# Tuning a nanobody against DnrO

The surface of DnrO that this nanobody covers is mostly helical, with nonpolar side chains lying between acidic ones. The target is a protein from Pseudomonadaceae, and the sequence shown may be just one domain of it.

Target: MIRKPQALALAIILAGTLGHAGAGLAASSHDHGHGEGAPALQLDAGKRWTTDAPLRQAMGTINDDMRQALPAIHEDRLPAARYGELAEVVRGQVAYMVENCKLSAEADAQLHLIIAQLLAGADAMSGAPAGQRDGAVTVVGALGDYATYFADDSFKPLEH

Starting nanobody: DVQLVESGGGLVQPGGSLRLSCAASGRTSGTLAMGWFRQAPGKAREFVVAIYLGGGTKDAVSLEGRFTISRDNAKNTVYLQINSLRPEDTAVYYCASTTSLRGAKSTEPEEYDYWGQGTLVTVSS

Backbone model:
């Protein structure tokens, strides 16, 4: 079988070493997905990764829709159907990125870590009601990671 | 990790049809495209068809539209429908998936992250 190596693949966290801390220090972001072996976001030699216009447009659209829904999400009053609509926006914007983005191989590799979080969050927001709010939290986390690691002057980070 | 398992290969007569399946499991949420490649004896692995997250598809022009991909999201499964089979279609057929934007639009095997073990299709003469 052919598999691409994962960037900064750490062994199982059970070793308790500072090794993953060294690779992950620049990331310093929260990782609620998995605590072991997951690749960590990195900066491009201390700088945020260059973005193209389709990426900035897609991420801005997701961010704006999440911003509008956040008050109801925080108050645990967003309807299940509205979580489903947010999920469709996320999926639609990721599909738009696939069609239109032209990033370097290195930026693409970093961005797919964020995209995986976005899509996992969308899956949860489309799923059973008990998991929908957690899905939205995952999407918000991915948007925060985008702001931290990607250069997008037009992107207005969400308030916590 | 993602695991891909192909099925449905076998011996078919020329002009016949065959449907292959690829079931995906594991951490599939980040998948941006799934596709089919094939490798005939003594030849390099070549692109057949792919389906993207948004539902769009791309197929190899040289295969003249005889190969169609579809997806069942509820089952995490993609299918390859092969029609008007020819002896030169004899190959091991591989399912593959990718999590990168670049890989999702690519026809190059090295841009796909995960691969199944393959299923053999033999077209008799």
């Amino acid at each position: 079988m052919i598999r691409k190596p994962q960037a900064l693949a750490l062994a199982i966290i059970l070793a308790g070493t500072l090794g993953h801390a060294g690779a992950g220090l620049a990331a310093s972001s929260h990782d609620h997905g998995h605590g072991e072996g997951a690749p960590a976001l990195q900066l491009d030699a201390g700088k945020r990764w260059t973005t193209d216009a389709p990426l900035r447009q897609a991420m801005g659209t997701i961010n704006d829709d999440m911003r509008q829904a956040l008050p109801a999400i925080h108050e645990d009053r967003l309807p299940a159907a509205r979580y489903g609509e947010l999920a469709e926006v996320v999926r639609g914007q990721v599909a738009y990125m696939v069609e239109n983005c032209k990033l370097s191989a290195e930026a693409d590799a970093q961005l797919h870590l964020i995209i995986a979080q976005l899509l996992a969050g969308a899956d949860a927001m489309s799923g059973a009601p008990a998991g929908q709010r957690d899905g939205a939290v995952t999407v918000v986390g991915a948007l925060g990671d985008y702001a931290t690691y990607f250069a997008d002057d037009s992107f207005k980070p969400l308030e916590h | 990790d993602v695991q891909l398992v192909e099925s449905g290969g076998g011996l078919v007569q020329p002009g016949g049809s065959l449907r292959l399946s690829c079931a995906a499991s594991g951490r599939t949420s980040g998948t941006l495209a799934m596709g089919w490649f094939r490798q005939a004896p003594g030849k390099a692995r070549e692109f057949v068809v792919a389906i993207y997250l948004g539902g769009g598809t791309k197929d190899a022009v040289s295969l003249e539209g005889r190969f169609t991909i579809s997806r069942d999201n509820a089952k995490n499964t993609v299918y390859l429908q092969i029609n008007s089979l020819r002896p030169e279609d004899t190959a091991v057929y591989y399912c593959a998936s990718t999590t990168s934007l670049r890989g999702a639009k690519s026809t190059e095997p090295e841009e796909y992250d995960y691969w199944g073990q393959g299923t053999l299709v033999t077209v008799s003469s």

All structures and binding outcomes here are computational predictions, and none comes from an assay. Residues are numbered sequentially along each chain, not by an antibody scheme.

At the start, the nanobody's Leu101 in CDR3 lies against the target's Met97, Val98, Cys101, Asp108 and Ile115, and the backbones of Leu101 and Arg102 hydrogen-bond to Asp108. Leu32 in CDR1 rests on the target's Val98, and Leu53 in CDR2 on its Val94 and Leu119. Ser29 in CDR1 meets the target's Ala120 and hydrogen-bonds to Asp123.

Every mutation is in the nanobody. Each mutant is built on and compared with the current lead, meaning the best design so far.

## The loops over the helical face

Following R27Y/L101F/E110F, the target is predicted to be bound far worse than by the starting design. The nanobody's Arg27 and Glu110 had no stable contacts, whereas Leu101 was its most widely connected residue. The mutant cannot be placed on the target with confidence, so the cause is uncertain. A rigid ring may fit less well than leucine, but either of the other mutations could contribute.

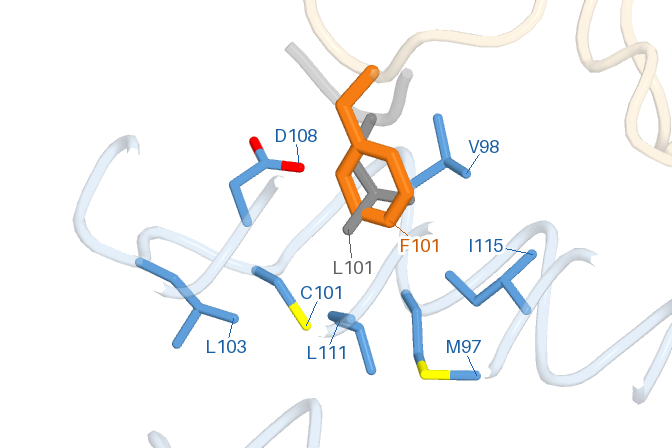
L101F beside the target's Met97, Val98, Asp108 and Ile115, with the old side chain gray, the new one orange and target residues blue. Throughout, dashed lines are the polar contacts of just the one model drawn; the text counts only contacts that most of the models share.

L32A/S100G/Y114F appears highly detrimental to modelled binding, and yields no reliable pose. Alanine probably cannot cover the target's Val98 as Leu32 did. Glycine may also loosen CDR3, where Ser100 only brushed the target's Asp108 and His112. The nanobody's Tyr114 had no lasting contact.

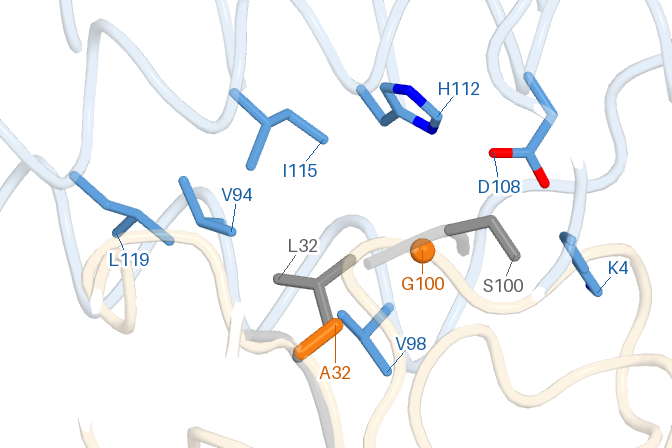
L32A and S100G with the target's Val98, Asp108 and His112.

As far as binding the target goes, G56S/T99V is predicted to be beneficial, and it becomes the current lead. In a shifted pose, Val99 in CDR3 packs against the target's His112, which threonine only grazed. Swapping a hydroxyl for a methyl keeps the branched shape and plausibly offers the ring a better surface. In CDR2, Ser56 just reaches the target's Glu99, where glycine made no steady contact, so either mutation may help.

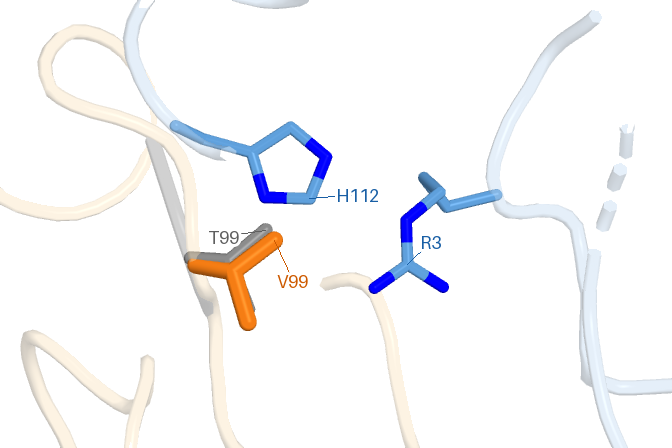
T99V with the target's His112 and Arg3.

## The stretch around the target's Val98 and Glu99

Following S29F/K105R, the target is expected to be bound much worse than by the current lead. The nanobody's Phe29 extends the packing of serine from Ala120 to Asp123. In CDR3, Lys105 hydrogen-bonded to the backbone of the target's Cys101. Arg105 bonds to the backbones of Met97, Val98 and Cys101, packs on Cys101 and forms a salt bridge with Asp108.

The nanobody's Val99 also gains a backbone hydrogen bond to His112. However, the pose shifts, and Leu101 loses its packing on the target's Met97 and Cys101. One reading is that the new polar bonds do not repay that loss.

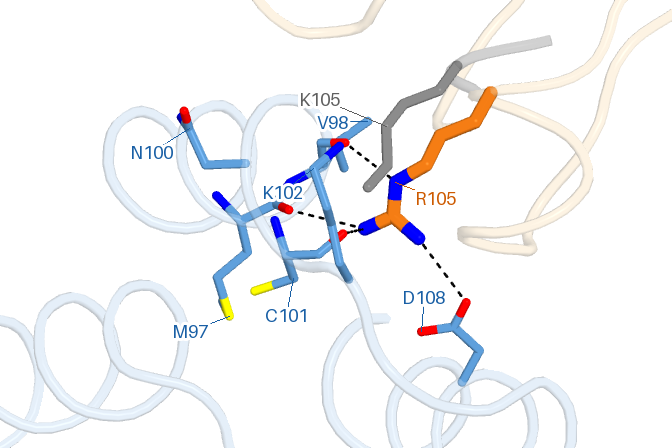
K105R with the target's Met97, Val98, Cys101 and Asp108.

S56N/L101M/K105H appears very damaging to predicted binding, with no dependable pose to inspect. Methionine is more flexible than the well-packed Leu101, and histidine may be too short to reach the target's Cys101 backbone as Lys105 did. Ser56 had only a faint contact with the target's Glu99. The three effects cannot be separated.

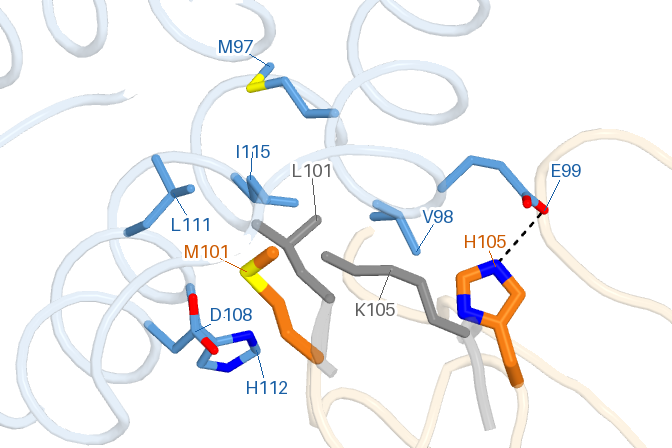
L101M and K105H with the target's Met97, Val98, Asp108 and Ile115.

For binding the target, K58E/K105R is computed to be strongly detrimental. Lys58 in CDR2 had no stable contact, and the bond from Lys105 to the target's Cys101 backbone cannot be followed because the mutant's placement is uncertain. This is the second poor result involving Arg105, though it has not been tried alone.

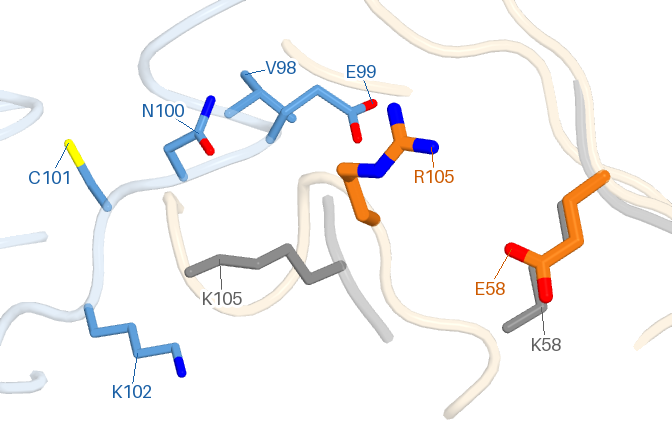
K58E and K105R with the target's Val98, Glu99 and Cys101.

Following S29F/Y52R/K105R, the target is predicted to be bound far better, and all three mutations enter the current lead. Tyr52 in CDR2 made no steady contact, but Arg52 lays its long side chain on the target's Val98 and forms a salt bridge with Glu99. The pose shifts, and Ser56 gains a hydrogen bond to that same glutamate. Phe29 again covers Ala120 and Asp123, while Arg105 gives up the lysine's backbone bond and only skims the target's Val98, Glu99, Cys101 and Lys102.

This mutant differs from S29F/K105R only by Y52R, so that mutation earns the credit in this background. Arginine seems to suit the site because it offers both a nonpolar stem for valine and a positive tip for glutamate.

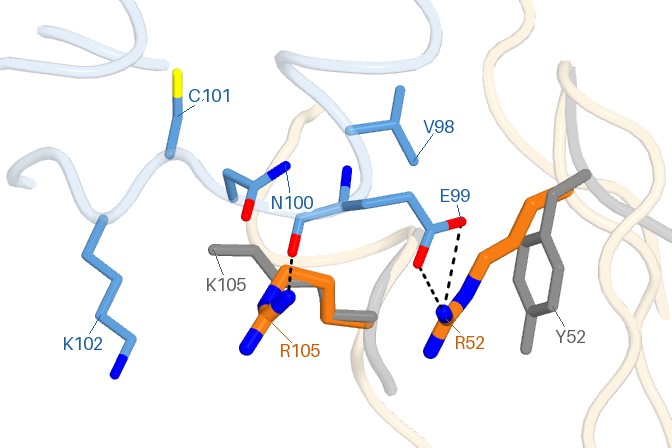
Y52R and K105R with the target's Val98, Glu99, Cys101 and Lys102.

R52D/R105Q/Y114F appears severely detrimental to computed binding, and no trustworthy pose emerges. Aspartate replaces the salt-bridging Arg52 with a short, negative side chain that would likely repel the target's Glu99. Glutamine removes another positive charge nearby, though Arg105 touched only lightly, and Tyr114 had no steady partner.

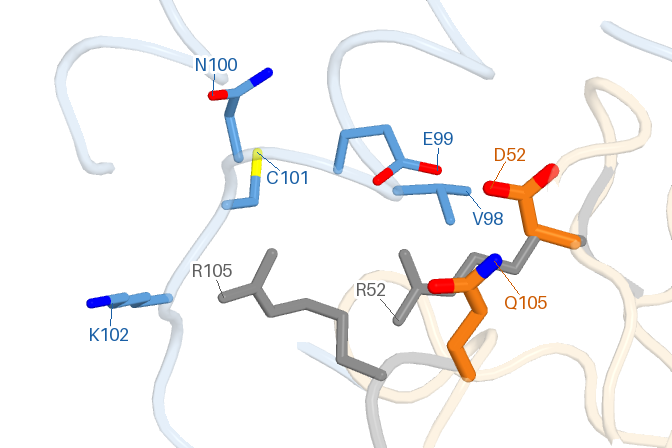
R52D and R105Q with the target's Val98, Glu99 and Lys102.

Where binding is concerned, L32E/G54T/Y112S is predicted to be very harmful. Without a reliable pose, the likeliest explanation is that glutamate puts a charge where Leu32 covered the target's nonpolar Val98. Threonine also adds bulk in CDR2, where Gly54 grazed the target's Ala95. Tyr112 in CDR3 had no stable contact.

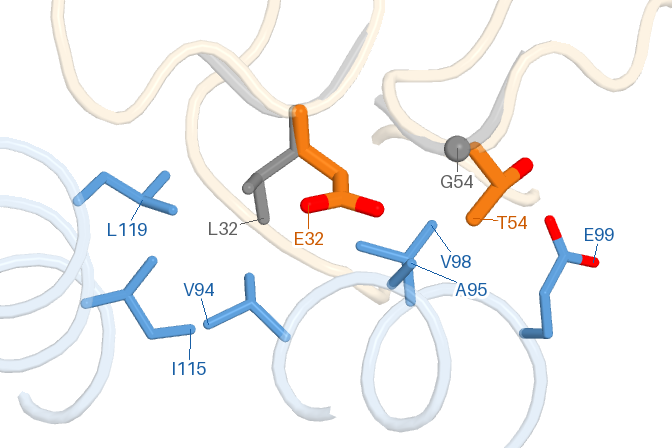
L32E and G54T with the target's Val94, Ala95, Val98 and Glu99.

## CDR3 and the neighbouring loops

Following V99F/E110K, the target is expected to be bound about as well as by the current lead, which stays in place. The pose shifts, but the nanobody's Phe99 packs on the target's His112 just as valine did. Position 110 makes no steady contact with either charge. The histidine seems to accept a larger nonpolar partner without obvious benefit.

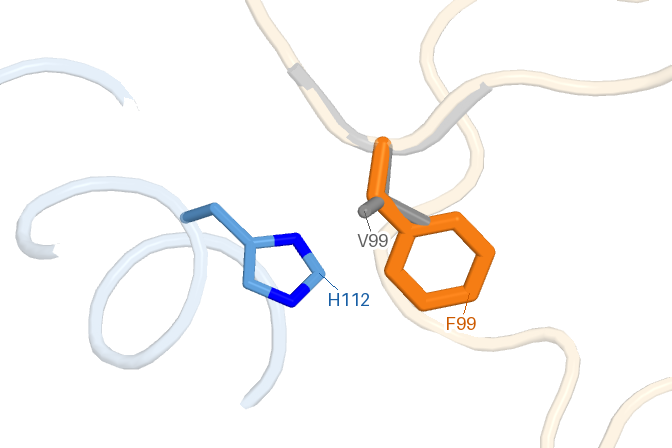
V99F with the target's His112.

L101F/Y112N/Y114E appears detrimental to predicted binding. In a shifted pose, the nanobody's Phe101 keeps all of leucine's contacts, including the backbone bond to Asp108, and adds the target's Leu103 and Leu111. Positions 112 and 114 have no stable contacts before or after, so the contacts do not explain the decline. The ring may fit awkwardly, or losing two tyrosines may alter the shape of CDR3.

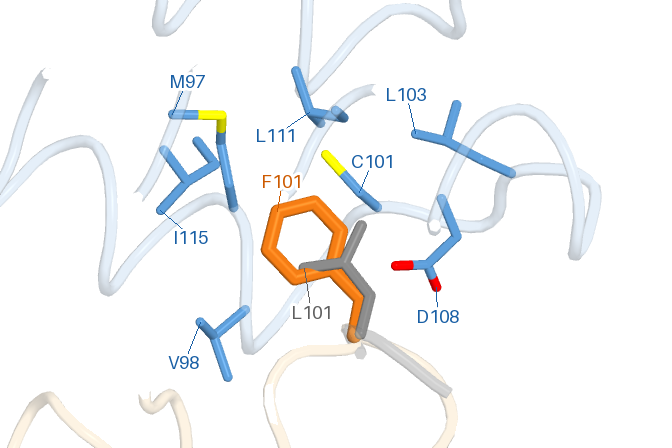
L101F with the target's Met97, Leu103, Leu111 and Ile115.

As far as modelled binding goes, L32N/E111D/Y114H is strongly detrimental, and the mutant has no convincing placement. The nanobody's Glu111 and Tyr114 had no steady contacts, which points to the polar asparagine replacing Leu32 against the target's Val98. Shrinking this leucine, charging it and making it polar have now all accompanied large losses, though always with other mutations.

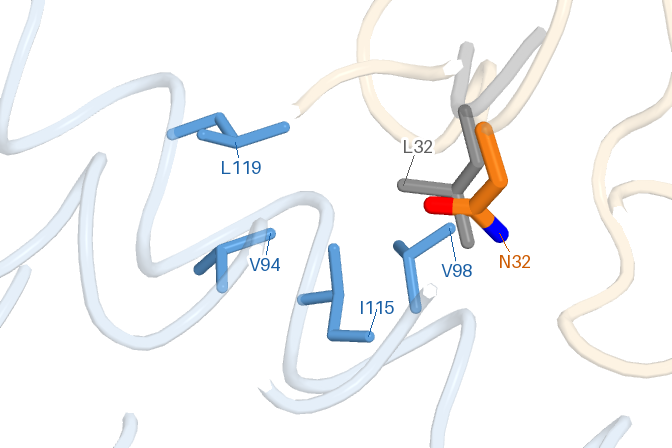
L32N with the target's Val94, Val98, Ile115 and Leu119.

Following G30L/R52Y/D113V, predicted binding is far worse than the current lead's, and the pose is unresolved. Restoring Tyr52 removes the arginine that paired with the target's Glu99 and covered Val98, which the earlier comparison suggests is costly. Leucine may also crowd CDR1, where Gly30 brushed the target's Ala116. Asp113 in CDR3 had only grazed the target's Ile2.

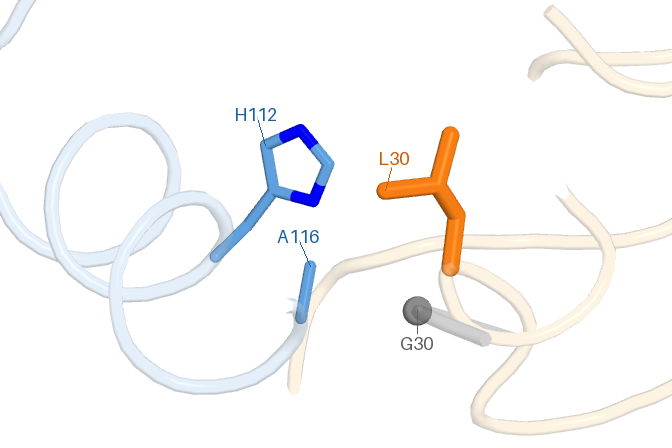
G30L with the target's His112 and Ala116.

## From the rim to the central patch

S56T/K58E/Y112W appears beneficial to computed binding and is carried forward as the current lead. Thr56 keeps serine's hydrogen bond to the target's Glu99 and adds packing against it, presumably through the extra methyl. Trp112 forms a hydrogen bond to the target's Lys4 that tyrosine lacked. That bond uses the nanobody's backbone, so any help from the ring may be indirect.

Position 58 still has no steady contact. No single mutation can be credited, but Glu58 is evidently tolerated here despite its presence in an earlier poor mutant.

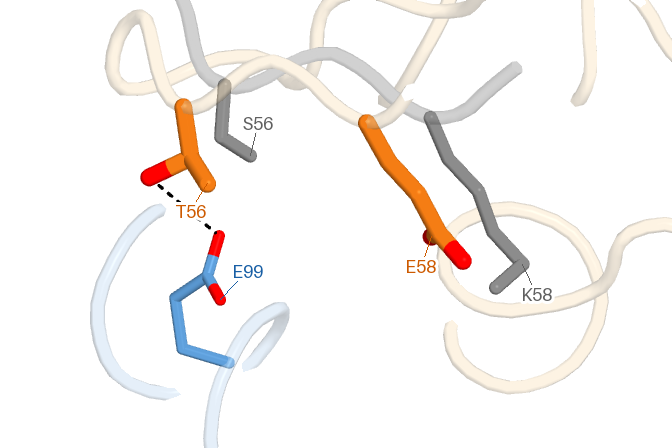
S56T and K58E with the target's Glu99.

For binding the target, L101Y/A104I/D113Y is predicted to be highly detrimental, leaving no credible pose. Tyrosine would bring both bulk and a hydroxyl into the largely nonpolar site of Leu101. The other mutations enlarge CDR3 residues that touched only lightly, Ala104 at the target's Val98 and Asp113 at its Lys4 and Pro5. Crowding is plausible at any of them.

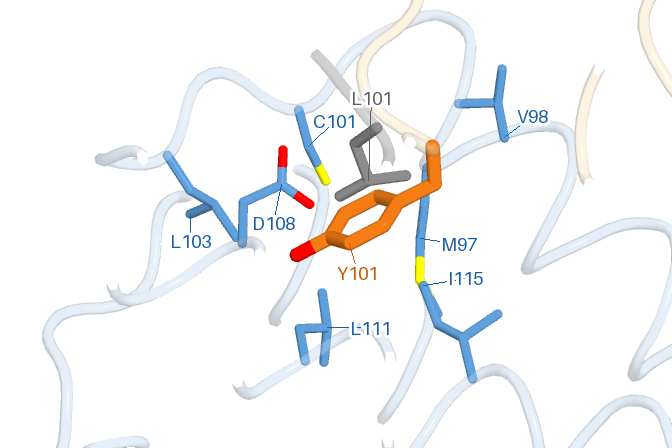
L101Y with the target's Met97, Val98, Leu111 and Ile115.

Following R52H/L53N/S100D, the target is expected to be bound much worse, and the complex cannot be modelled reliably. Histidine lacks the reach and dependable charge that Arg52 offered the target's Glu99. Asparagine is a polar substitute for Leu53 against Val94 and Leu119, and Asp100 puts a negative charge where serine brushed the target's Asp108. Each could hurt.

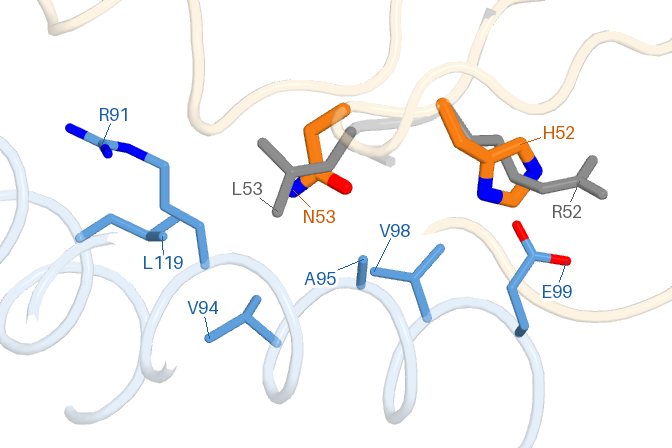
R52H and L53N with the target's Val94, Val98, Glu99 and Leu119.

R27H/R105P appears very harmful to predicted binding, and the nanobody adopts a different pose. Arg105, which packs on the target's Glu99 in the current lead, gives way to a proline with no stable contact. His27 in CDR1 faintly touches the target's Asp123, where arginine had no steady partner. Proline restricts the backbone and may reshape CDR3.

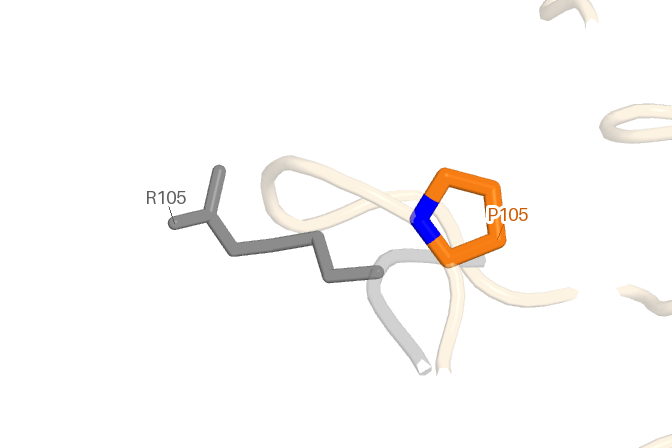
Close-up of R105P, with no target residue near enough to be drawn.

As far as binding goes, R27Y/G54L/Y114I is predicted to be detrimental. The nanobody's Leu54 packs on the target's Arg91 and Ala95, where glycine only grazed Ala95. Tyr27 picks up glancing contacts, including Leu14, Leu18 and Ala120, while position 114 remains without any.

The pose shifts and the nanobody's Ala104 settles on Val98, but Arg52 loses its packing there, and Thr56 loses both its bond and its packing with Glu99. The new contacts seem a poor trade for that CDR2 grip.

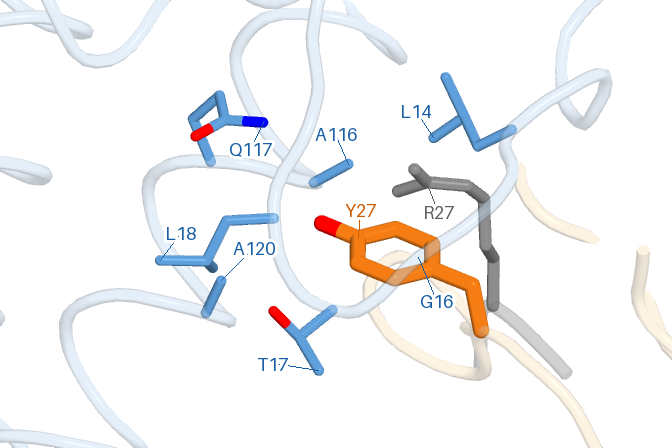
R27Y with the target's Leu14, Leu18, Ala116 and Ala120.

## What the DnrO surface asks of a binder

The best design overall is the lead reached with S56T/K58E/Y112W. It differs from the start by S29F/Y52R/G56T/K58E/T99V/K105R/Y112W and is predicted to bind far better, with a confidently modelled interface.

Final nanobody: DVQLVESGGGLVQPGGSLRLSCAASGRTFGTLAMGWFRQAPGKAREFVVAIRLGGTTEDAVSLEGRFTISRDNAKNTVYLQINSLRPEDTAVYYCASTVSLRGARSTEPEEWDYWGQGTLVTVSS

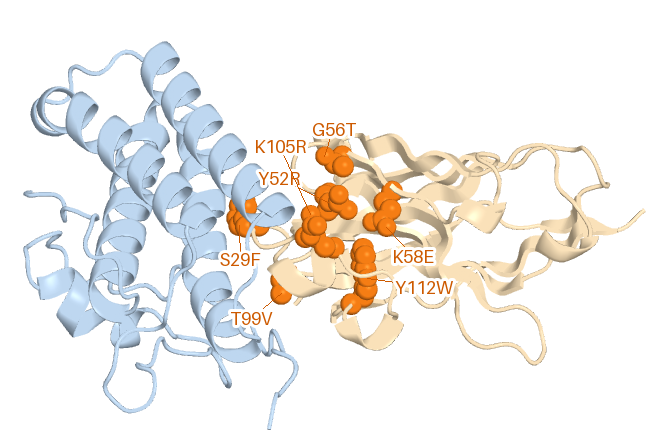
The whole final complex, with the target pale blue, the nanobody pale orange and the side chains that differ from the start as orange spheres.

The predictions favor keeping the nanobody's three leucines on the target's nonpolar patch: Leu32 on Val98, Leu53 on Val94 and Leu119, and Leu101 among Met97, Val98, Cys101 and Ile115. Every mutant replacing one fares worse, although none changes a leucine alone. The backbone bonds from Leu101 and Arg102 to the target's Asp108 persist from start to finish.

The clearest preference is for a long, positive side chain at nanobody position 52, spanning the target's Val98 and Glu99. A small hydroxyl-bearing residue at 56 supports it, and Arg105 packs on the same glutamate. Valine or phenylalanine at 99 suits the target's His112. At the edges, Phe29 covers Ala120 and Asp123, and the backbones of Glu110 and Trp112 bond to the target's Lys4, though their separate value is untested.

The predictions argue against polar replacements for the leucines, negative charge at 52, proline at 105 and added bulk that pulls CDR2 off Glu99. They favor new contacts mainly when the existing ones stay in place.